# A nanobody against a bacterial Hpt domain

Target, a bacterial Hpt domain-containing protein: MTGDGLSSPVDLSYLQEYTDGDTEMIASLLDVFRETVSESLEVLKSAIQDPSMASWKSAAHKLKGAAGYVGATHMKALCDTAQNMDEGTLEEKQARFNEILYSYERVTLFLKERKL

Starting nanobody (VHH), numbered sequentially along the chain: QVQLVETGGGLVQAGGSLRLSCAASGRLTDEIIVAWFRQAPGTEREFVALIKNEGLILYADSVKGRFVISRDNDKNMAYLQMNSLKSEDTAIYYCGARRYDPRNIGGKPERYAYWGQGTQVTVSS

In silico complex, binder last:
């Protein structure tokens, strides 16, 4: 039984395959994910007001990587979109940040419901 | 091809620390996973820790919070800092390497292509 890939914030089948079904390894990956995202979201938020895109792209890249390691494919796609911005108004960056934050909140709720 | 040599093993009292080193003959890039495994007599080789880069470091539950894996690609070295050692940590420690596979990061020994000869760690009570 696999989760709905489009509606599921996390692809649990991917996590099972990625870790050879090792529940301790899954937990460790999710801990690393939460720590990385927490740090990088703060950087991304601060970068909204920075006219240089360097910090924005760097934070988005880290978020994309972290989302990828845990099978959060929708979140990864949003981070990829943010990473590929060569420029952006404050309003555009705020919108991209809000989408990513919301996707992370969905991932967090999904994992909490499963005691992960 | 990567050839690996472990050093730093020895006899240590429980509660003590040791630092293991793994020297690689080939270039260590972020596309190479370096891992530590251990094996006590009569048991299978057990995953301890792996590192790809700062963003992907994993530990077995039995060592989490006590062991720290790191690597220095410029020196072709990986390290395992072992703190608060217990008698249960007594084993031969092996450094292993594999190419990163985005579909599988698992800690099964058969997924690792390159191995050192091992270094003995003995923790006395």
């Amino acid at each position: 039984m696999t989760g709905d890939g489009l509606s599921s914030p996390v692809d649990l089948s991917y996590l099972q395959e990625y870790t050879d079904g090792d529940t301790e390894m899954i937990a460790s990956l999710l801990d690393v994910f939460r720590e990385t995202v927490s740090e990088s979201l703060e950087v991304l938020k601060s970068a909204i007001q920075d006219p240089s895109m360097a910090s924005w792209k760097s934070a988005a890249h880290k978020l994309k990587g972290a989302a990828g390691y845990v099978g959060a494919t929708h979140m990864k796609a949003l981070c990829d979109t943010a990473q590929n911005m060569d420029e952006g108004t404050l309003e555009e960056k705020q919108a991209r940040f809000n989408e990513i934050l919301y996707s992370y909140e969905r991932v967090t709720l999904f994992l909490k419901e499963r005691k992960l | 091809q990567v050839q690996l040599v472990e050093t730093g093993g020895g006899l240590v009292q429980a509660g003590g620390s040791l630092r293991l080193s793994c020297a690689a003959s080939g270039r260590l890039t972020d596309e190479i996973i370096v891992a530590w495994f251990r094996q006590a007599p009569g048991t299978e080789r057990e995953f301890v820790a792996l590192i790809k880069n700062e963003g992907l470091i994993l530990y077995a539950d039995s060592v989490k919070g006590r062991f720290v894996i790191s690597r220095d690609n410029d020196k072709n070295m990986a390290y395992l800092q072992m703190n608060s050692l217990k008698s249960e940590d007594t084993a031969i420690y092996y450094c292993g390497a594999r190419r990163y596979d985005p579909r599988n990061i698992g800690g099964k020994p058969e997924r690792y292509a390159y191995w050192g000869q091992g270094t003995q760690v003995t923790v006395s009570s």

The site is almost entirely helical. The target's Tyr14, Glu17 and Tyr18, along with Asp20 in a loop, face the nanobody's CDR3. Target Met25, Leu29 and Tyr69 offer a largely nonpolar surface to CDR2, with Val32, Thr36 and Lys62 nearby. From the binder's framework, Phe47 rests on Met25, Lys64 forms a salt bridge with Asp31, and Asp61 sits close to the like-charged Glu24.

All structures and binding effects here are evaluated in silico, not measured. Each step starts from the working design, the best so far, and is compared with it.

## CDR2 and the CDR3 contacts at Tyr18

Step 1 combines L58M in CDR2 with I105L in CDR3, and the prediction looks like a setback. Binder Leu58 normally lies against target Met25, Ser28 and Leu29, while Ile105 presses on Tyr18 and shares a backbone hydrogen bond with it. The variant cannot be placed reliably, so it is unclear which change is responsible. Both are dropped.

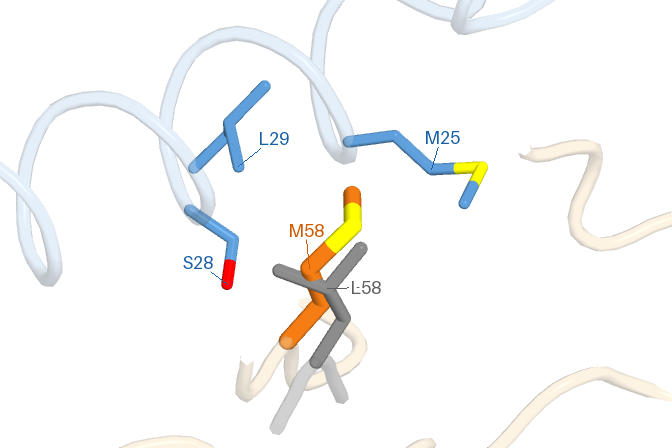
L58M beside target Met25, Ser28 and Leu29, with the old side chain in gray, the new one in orange and target residues in blue. Here and below, any dashes link polar atoms that lie close in one sampled model; the description keeps to bonds found in a majority of the models.

In step 2, the predicted effect of L58I with G106K is a large reduction in binding. Binder Gly106, in CDR3, makes another backbone hydrogen bond to target Tyr18, and lysine may crowd that close approach. Isoleucine also reshapes the contact at 58, and with no dependable structure the two effects cannot be separated.

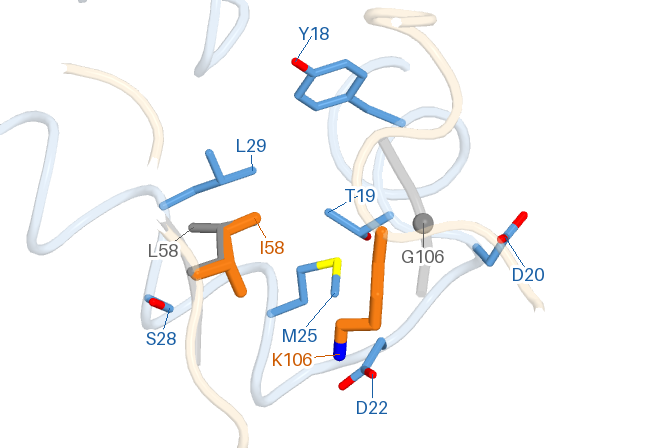
L58I and G106K laid onto the earlier design's pose, near target Tyr18, Asp20, Met25 and Leu29.

Step 3 makes G55H in CDR2 and R111I in CDR3, and predicted affinity goes down sharply. Binder Gly55 only grazes target Val32 and Tyr69, whereas Arg111 has a salt bridge with Asp20. The pair adds a ring at one site and removes a charge at the other. Either could be why no convincing complex emerges.

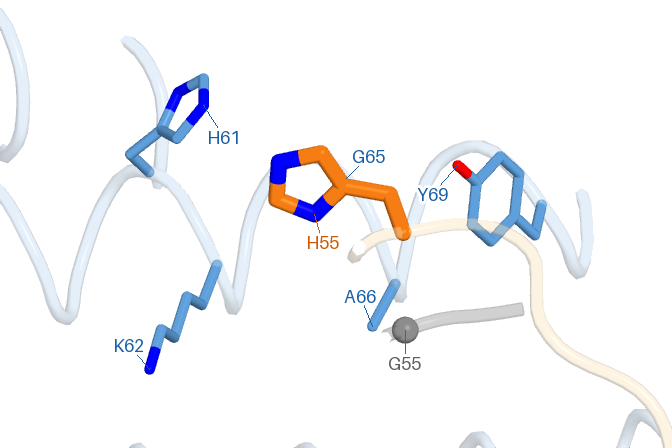
G55H among target His61, Lys62, Gly65, Ala66 and Tyr69.

Step 4 is Y100H, in CDR3, and this form is predicted to perform better than the working design. Histidine keeps the hydrogen bond that tyrosine makes to target Tyr18. Two other hydrogen bonds disappear, from binder Asn104 to the Glu17 backbone and from Gly106 to Tyr18. The smaller ring may fit more comfortably, but the contacts do not explain the gain. His100 is carried forward.

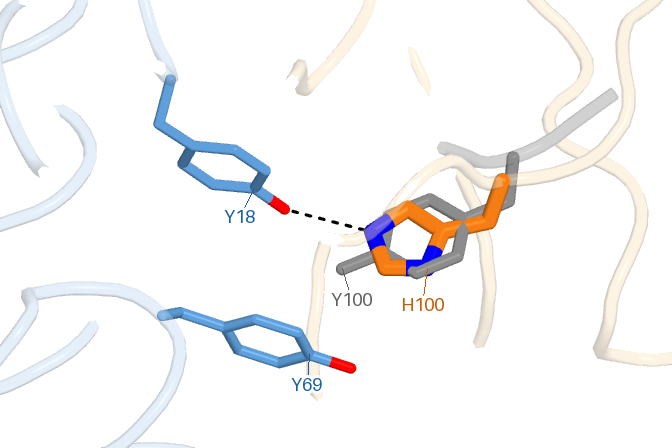
Y100H with target Tyr18 and Tyr69.

## Around Lys62, Leu29 and Glu17

Step 5 pairs G55D with K108S in CDR3, and modelled binding is weaker. Binder Asp55 gains a salt bridge with target Lys62, and Asn104 recovers its bond to Glu17. However, Ser108 hardly reaches target Asp20, which Lys108 lies against. Losing a long, positive side chain there may outweigh the new bridge, or aspartate may be costly to bury at 55. Neither change stays.

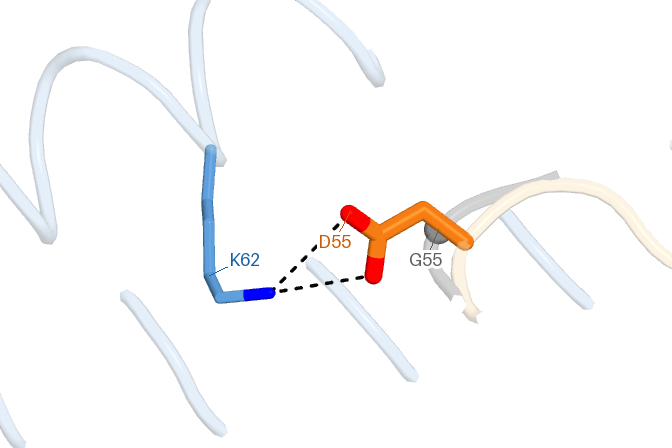
G55D next to target Lys62.

In step 6, the N53L and L58T mutant, with both changes in CDR2, looks like a large move backward in the prediction and has no trustworthy pose. Binder Asn53 has only a faint contact with target Tyr69, and leucine removes its polar group. Threonine at 58 offers less nonpolar surface to target Met25 and Leu29, a plausible cost that this pair cannot isolate.

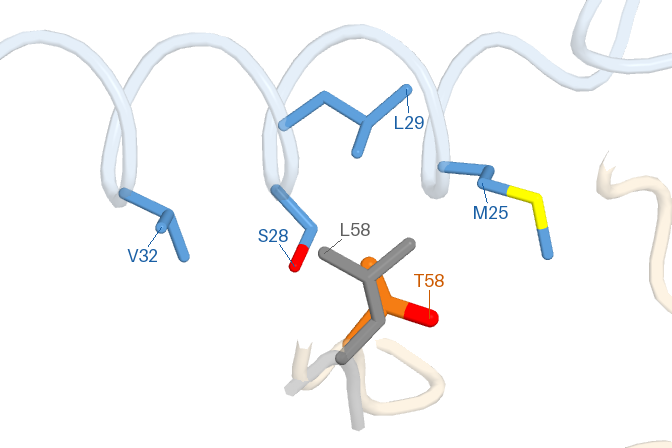
L58T facing target Met25, Ser28, Leu29 and Val32.

Step 7 brings D101W and R103W into CDR3, and the computed effect on binding is a reduction. Like the residues they replace, Trp101 only brushes target Tyr18, and Trp103 only brushes Glu17 and Tyr18. The two hydrogen bonds lost in step 4 return, but binder Lys64 loses its salt bridge with target Asp31. The large rings apparently find little to pack against, and both are dropped.

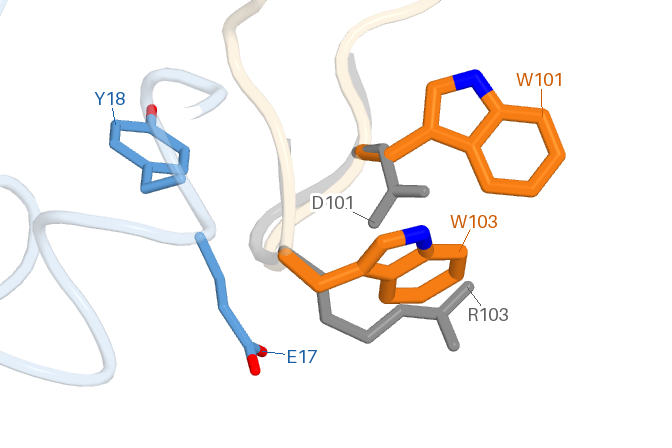
D101W and R103W near target Glu17 and Tyr18.

For step 8, N104P with I105V in CDR3, predicted affinity falls steeply and the pose becomes uncertain. Proline cannot supply binder Asn104's hydrogen bond to target Asp20, and it restricts the backbone just before residue 105 bonds to Tyr18. Valine also offers less surface to that ring. Either change could unsettle the loop.

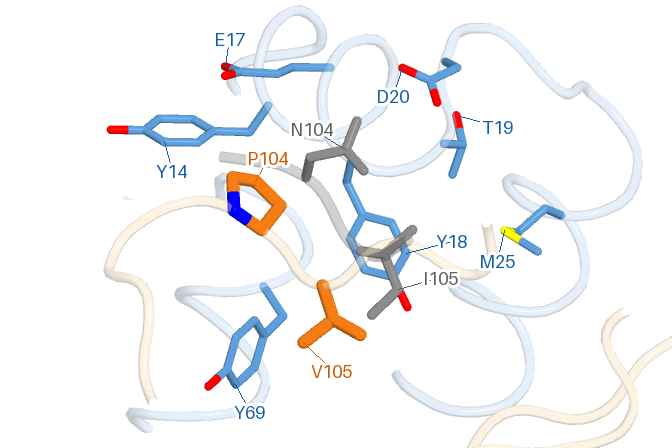
N104P and I105V with target residues including Glu17, Tyr18, Asp20 and Met25.

Step 9 combines I57L in CDR2 with N104D, and this form is expected to perform far worse than the working design. Binder Ile57 makes only slight contact with target Val32, while aspartate at 104 turns a hydrogen-bond partner of target Asp20 into a like charge. Repulsion is a reasonable guess, though there is no reliable pose and I57L may contribute. The working design still carries only Y100H.

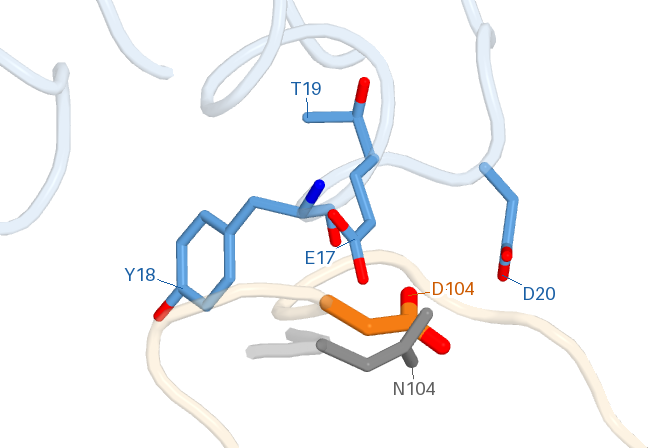
N104D laid onto the earlier design's pose, beside target Glu17, Tyr18, Thr19 and Asp20.

## CDR3 beside Asp20

Step 10 makes K108R and R111N, and predicted binding is stronger. Binder Arg108 lies against target Asp20 as lysine does, while Asn111 gives up the salt bridge and nearly all contact with it. Binder Arg103 also settles against target Glu17. One arginine at 108 may serve this acidic spot better than the earlier pair, although neither change is tested alone. Both are kept, so a salt bridge from 111 appears dispensable.

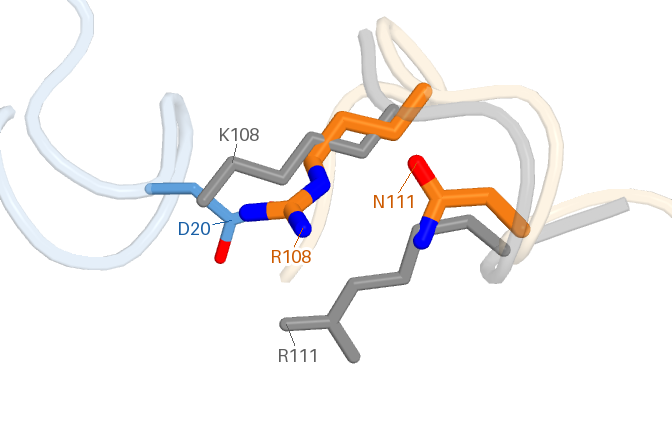
K108R and R111N around target Asp20.

In step 11, the N111Y mutant looks like a loss in predicted binding. Tyrosine reaches target Asp20, packing against it and adding a hydrogen bond, but binder Arg103 loses its packing on Glu17. The added bulk may shift CDR3 at a cost greater than the local gain. Asn111 stays.

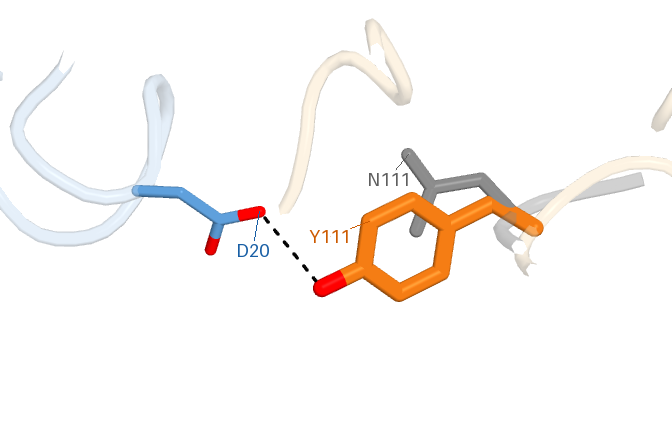
N111Y beside target Asp20.

## The surface from Met25 to Tyr69

Step 12 is L56F in CDR2, and its modelled effect on binding is a large reduction. Binder Leu56 rests on target Tyr69, and with phenylalanine the complex no longer takes a well-defined form. Since this is a single change, the loss belongs to position 56. The space probably suits leucine's shape and cannot take a larger, rigid ring.

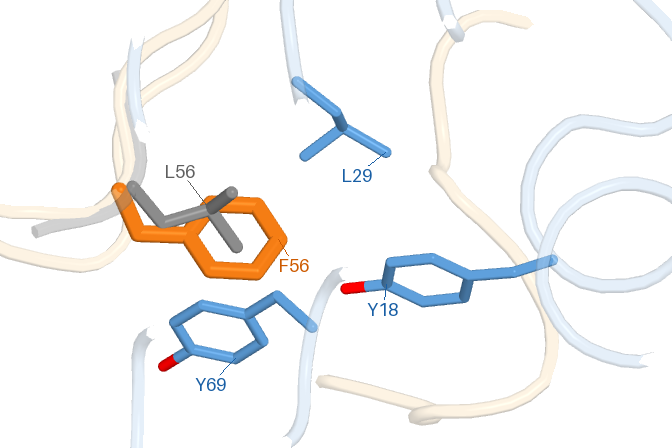
L56F laid onto the earlier design's pose, among target Tyr18, Leu29 and Tyr69.

Step 13 joins G55V to I105L, and predicted affinity goes up. Where glycine makes only glancing contacts, binder Val55 packs against target Thr36, Lys62 and Tyr69. Leu105 keeps the backbone bond and packing at Tyr18 and also reaches Met25. Elsewhere, binder Asn53 hydrogen bonds to Tyr69, Glu54 meets Lys62, and the Asp61 backbone bonds to Glu24.

Better filling of the interface is the likely reason, and both changes are kept. I105L also appears in step 1, so that loss may reflect Met58 or the different background.

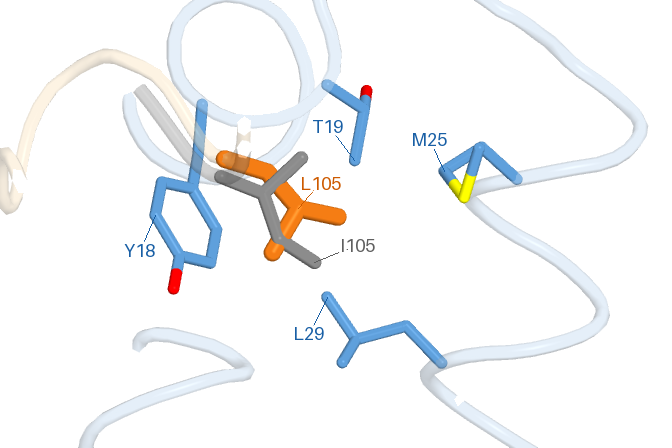
I105L with target Tyr18, Thr19, Met25 and Leu29.

In step 14, the L105E form is predicted to perform far worse than the working design, and its placement on the target is unresolved. The change puts a carboxylate where binder Leu105 nestles against target Tyr18 and Met25. Burying a charge there, close to acidic Asp20, is probably expensive. Leucine stays.

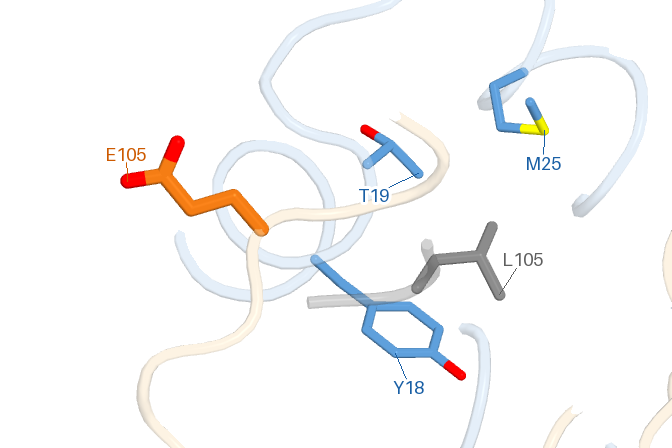
L105E laid onto the earlier design's pose, near target Tyr18, Thr19 and Met25.

Step 15 makes L58I and L105I, and computed binding is about the same. Binder Ile58 keeps target Met25, Ser28 and Leu29 but loses Val32, which Leu58 now reaches. Ile105 matches leucine's contacts, and Asn104 gains a hydrogen bond to Asp20. Both positions seem to accept either isomer here, which points tentatively to Lys106 for the loss in step 2 and Val55 for the gain in step 13. The working design keeps its leucines.

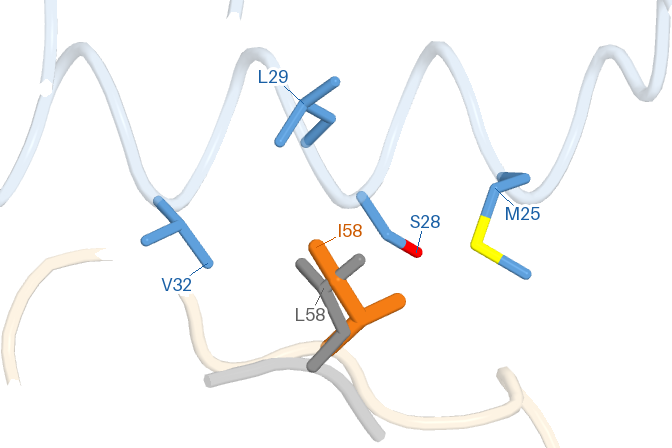
L58I against target Met25, Ser28, Leu29 and Val32.

## Tyr69 and Tyr14

In step 16, the N53D and R103Y mutant looks like an improvement in predicted binding. Binder Asp53 keeps the hydrogen bond to target Tyr69 and now packs on it too. Tyr103 trades arginine's salt bridge with Glu17 for packing against Tyr14 and Glu17. Binder Lys52 also meets Tyr69 and Val55 reaches Ala66, while His100 loses its packing on Tyr69. A closer fit in both loops may account for the gain, and the pair is carried forward.

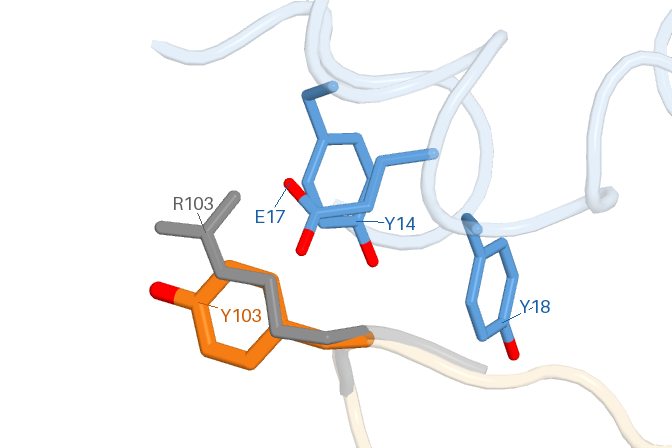
R103Y beside target Tyr14, Glu17 and Tyr18.

Step 17 makes D53R and Y103R, and the predicted effect is a large reduction in binding. Binder Arg53 holds no lasting contact with the target, and Arg103 only skims Glu17 and Tyr18. Binder Glu54 also loses its packing on target Lys62, and Val55 on Thr36. Earlier working designs tolerate Arg103, so the likelier cause is the long, positive side chain at 53 disturbing CDR2. Both changes are dropped.

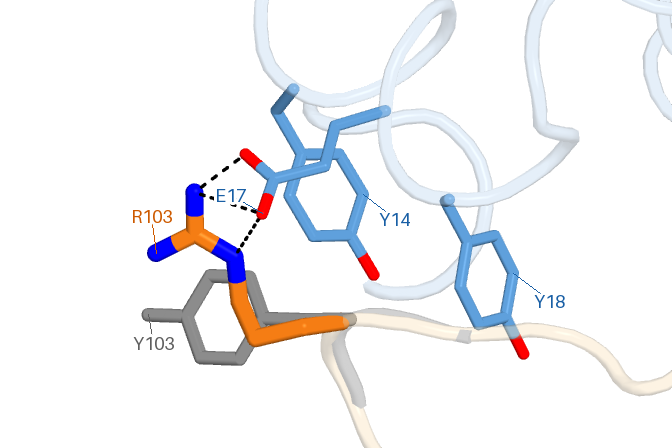
Y103R with target Tyr14, Glu17 and Tyr18.

## The whole interface

The best design is the one from step 16, carrying N53D, G55V, Y100H, R103Y, I105L, K108R and R111N. It is predicted to bind far better than the start, with a confidently modelled interface.

Final sequence: QVQLVETGGGLVQAGGSLRLSCAASGRLTDEIIVAWFRQAPGTEREFVALIKDEVLILYADSVKGRFVISRDNDKNMAYLQMNSLKSEDTAIYYCGARRHDPYNLGGRPENYAYWGQGTQVTVSS

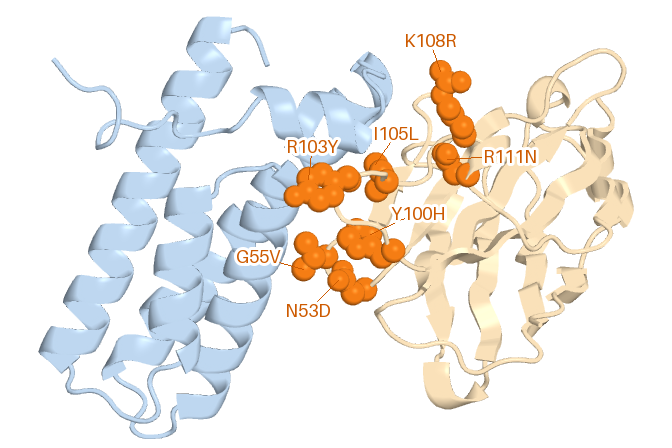
The final complex, with the target in pale blue, the binder in pale orange and side chains that differ from the start as orange spheres.

On the CDR2 side, the predictions favor a close fit around target Tyr69. Binder Lys52 and Asp53 hydrogen bond to it, while compact, nonpolar Val55 and Leu56 pack against it and Glu54 forms a salt bridge with Lys62. Position 58 suits leucine or isoleucine over target Met25 and Leu29. Framework Phe47 and Lys64, never varied, contact Met25 and Asp31.

On the CDR3 side, they favor histidine at 100 and leucine or isoleucine at 105, both holding target Tyr18. The best combination also has tyrosine at 103 against Tyr14 and Glu17, arginine at 108 in a salt bridge with Asp20, and a small polar residue at 111.

The clearest things to avoid are phenylalanine at 56, an acid at 105 and tyrosine at 111. Paired changes also argue, less firmly, against arginine at 53, shortening 58 or 108, and replacing Asn104 or Gly106. Here, nonpolar side chains of the right size appear to matter more than an extra salt bridge or hydrogen bond.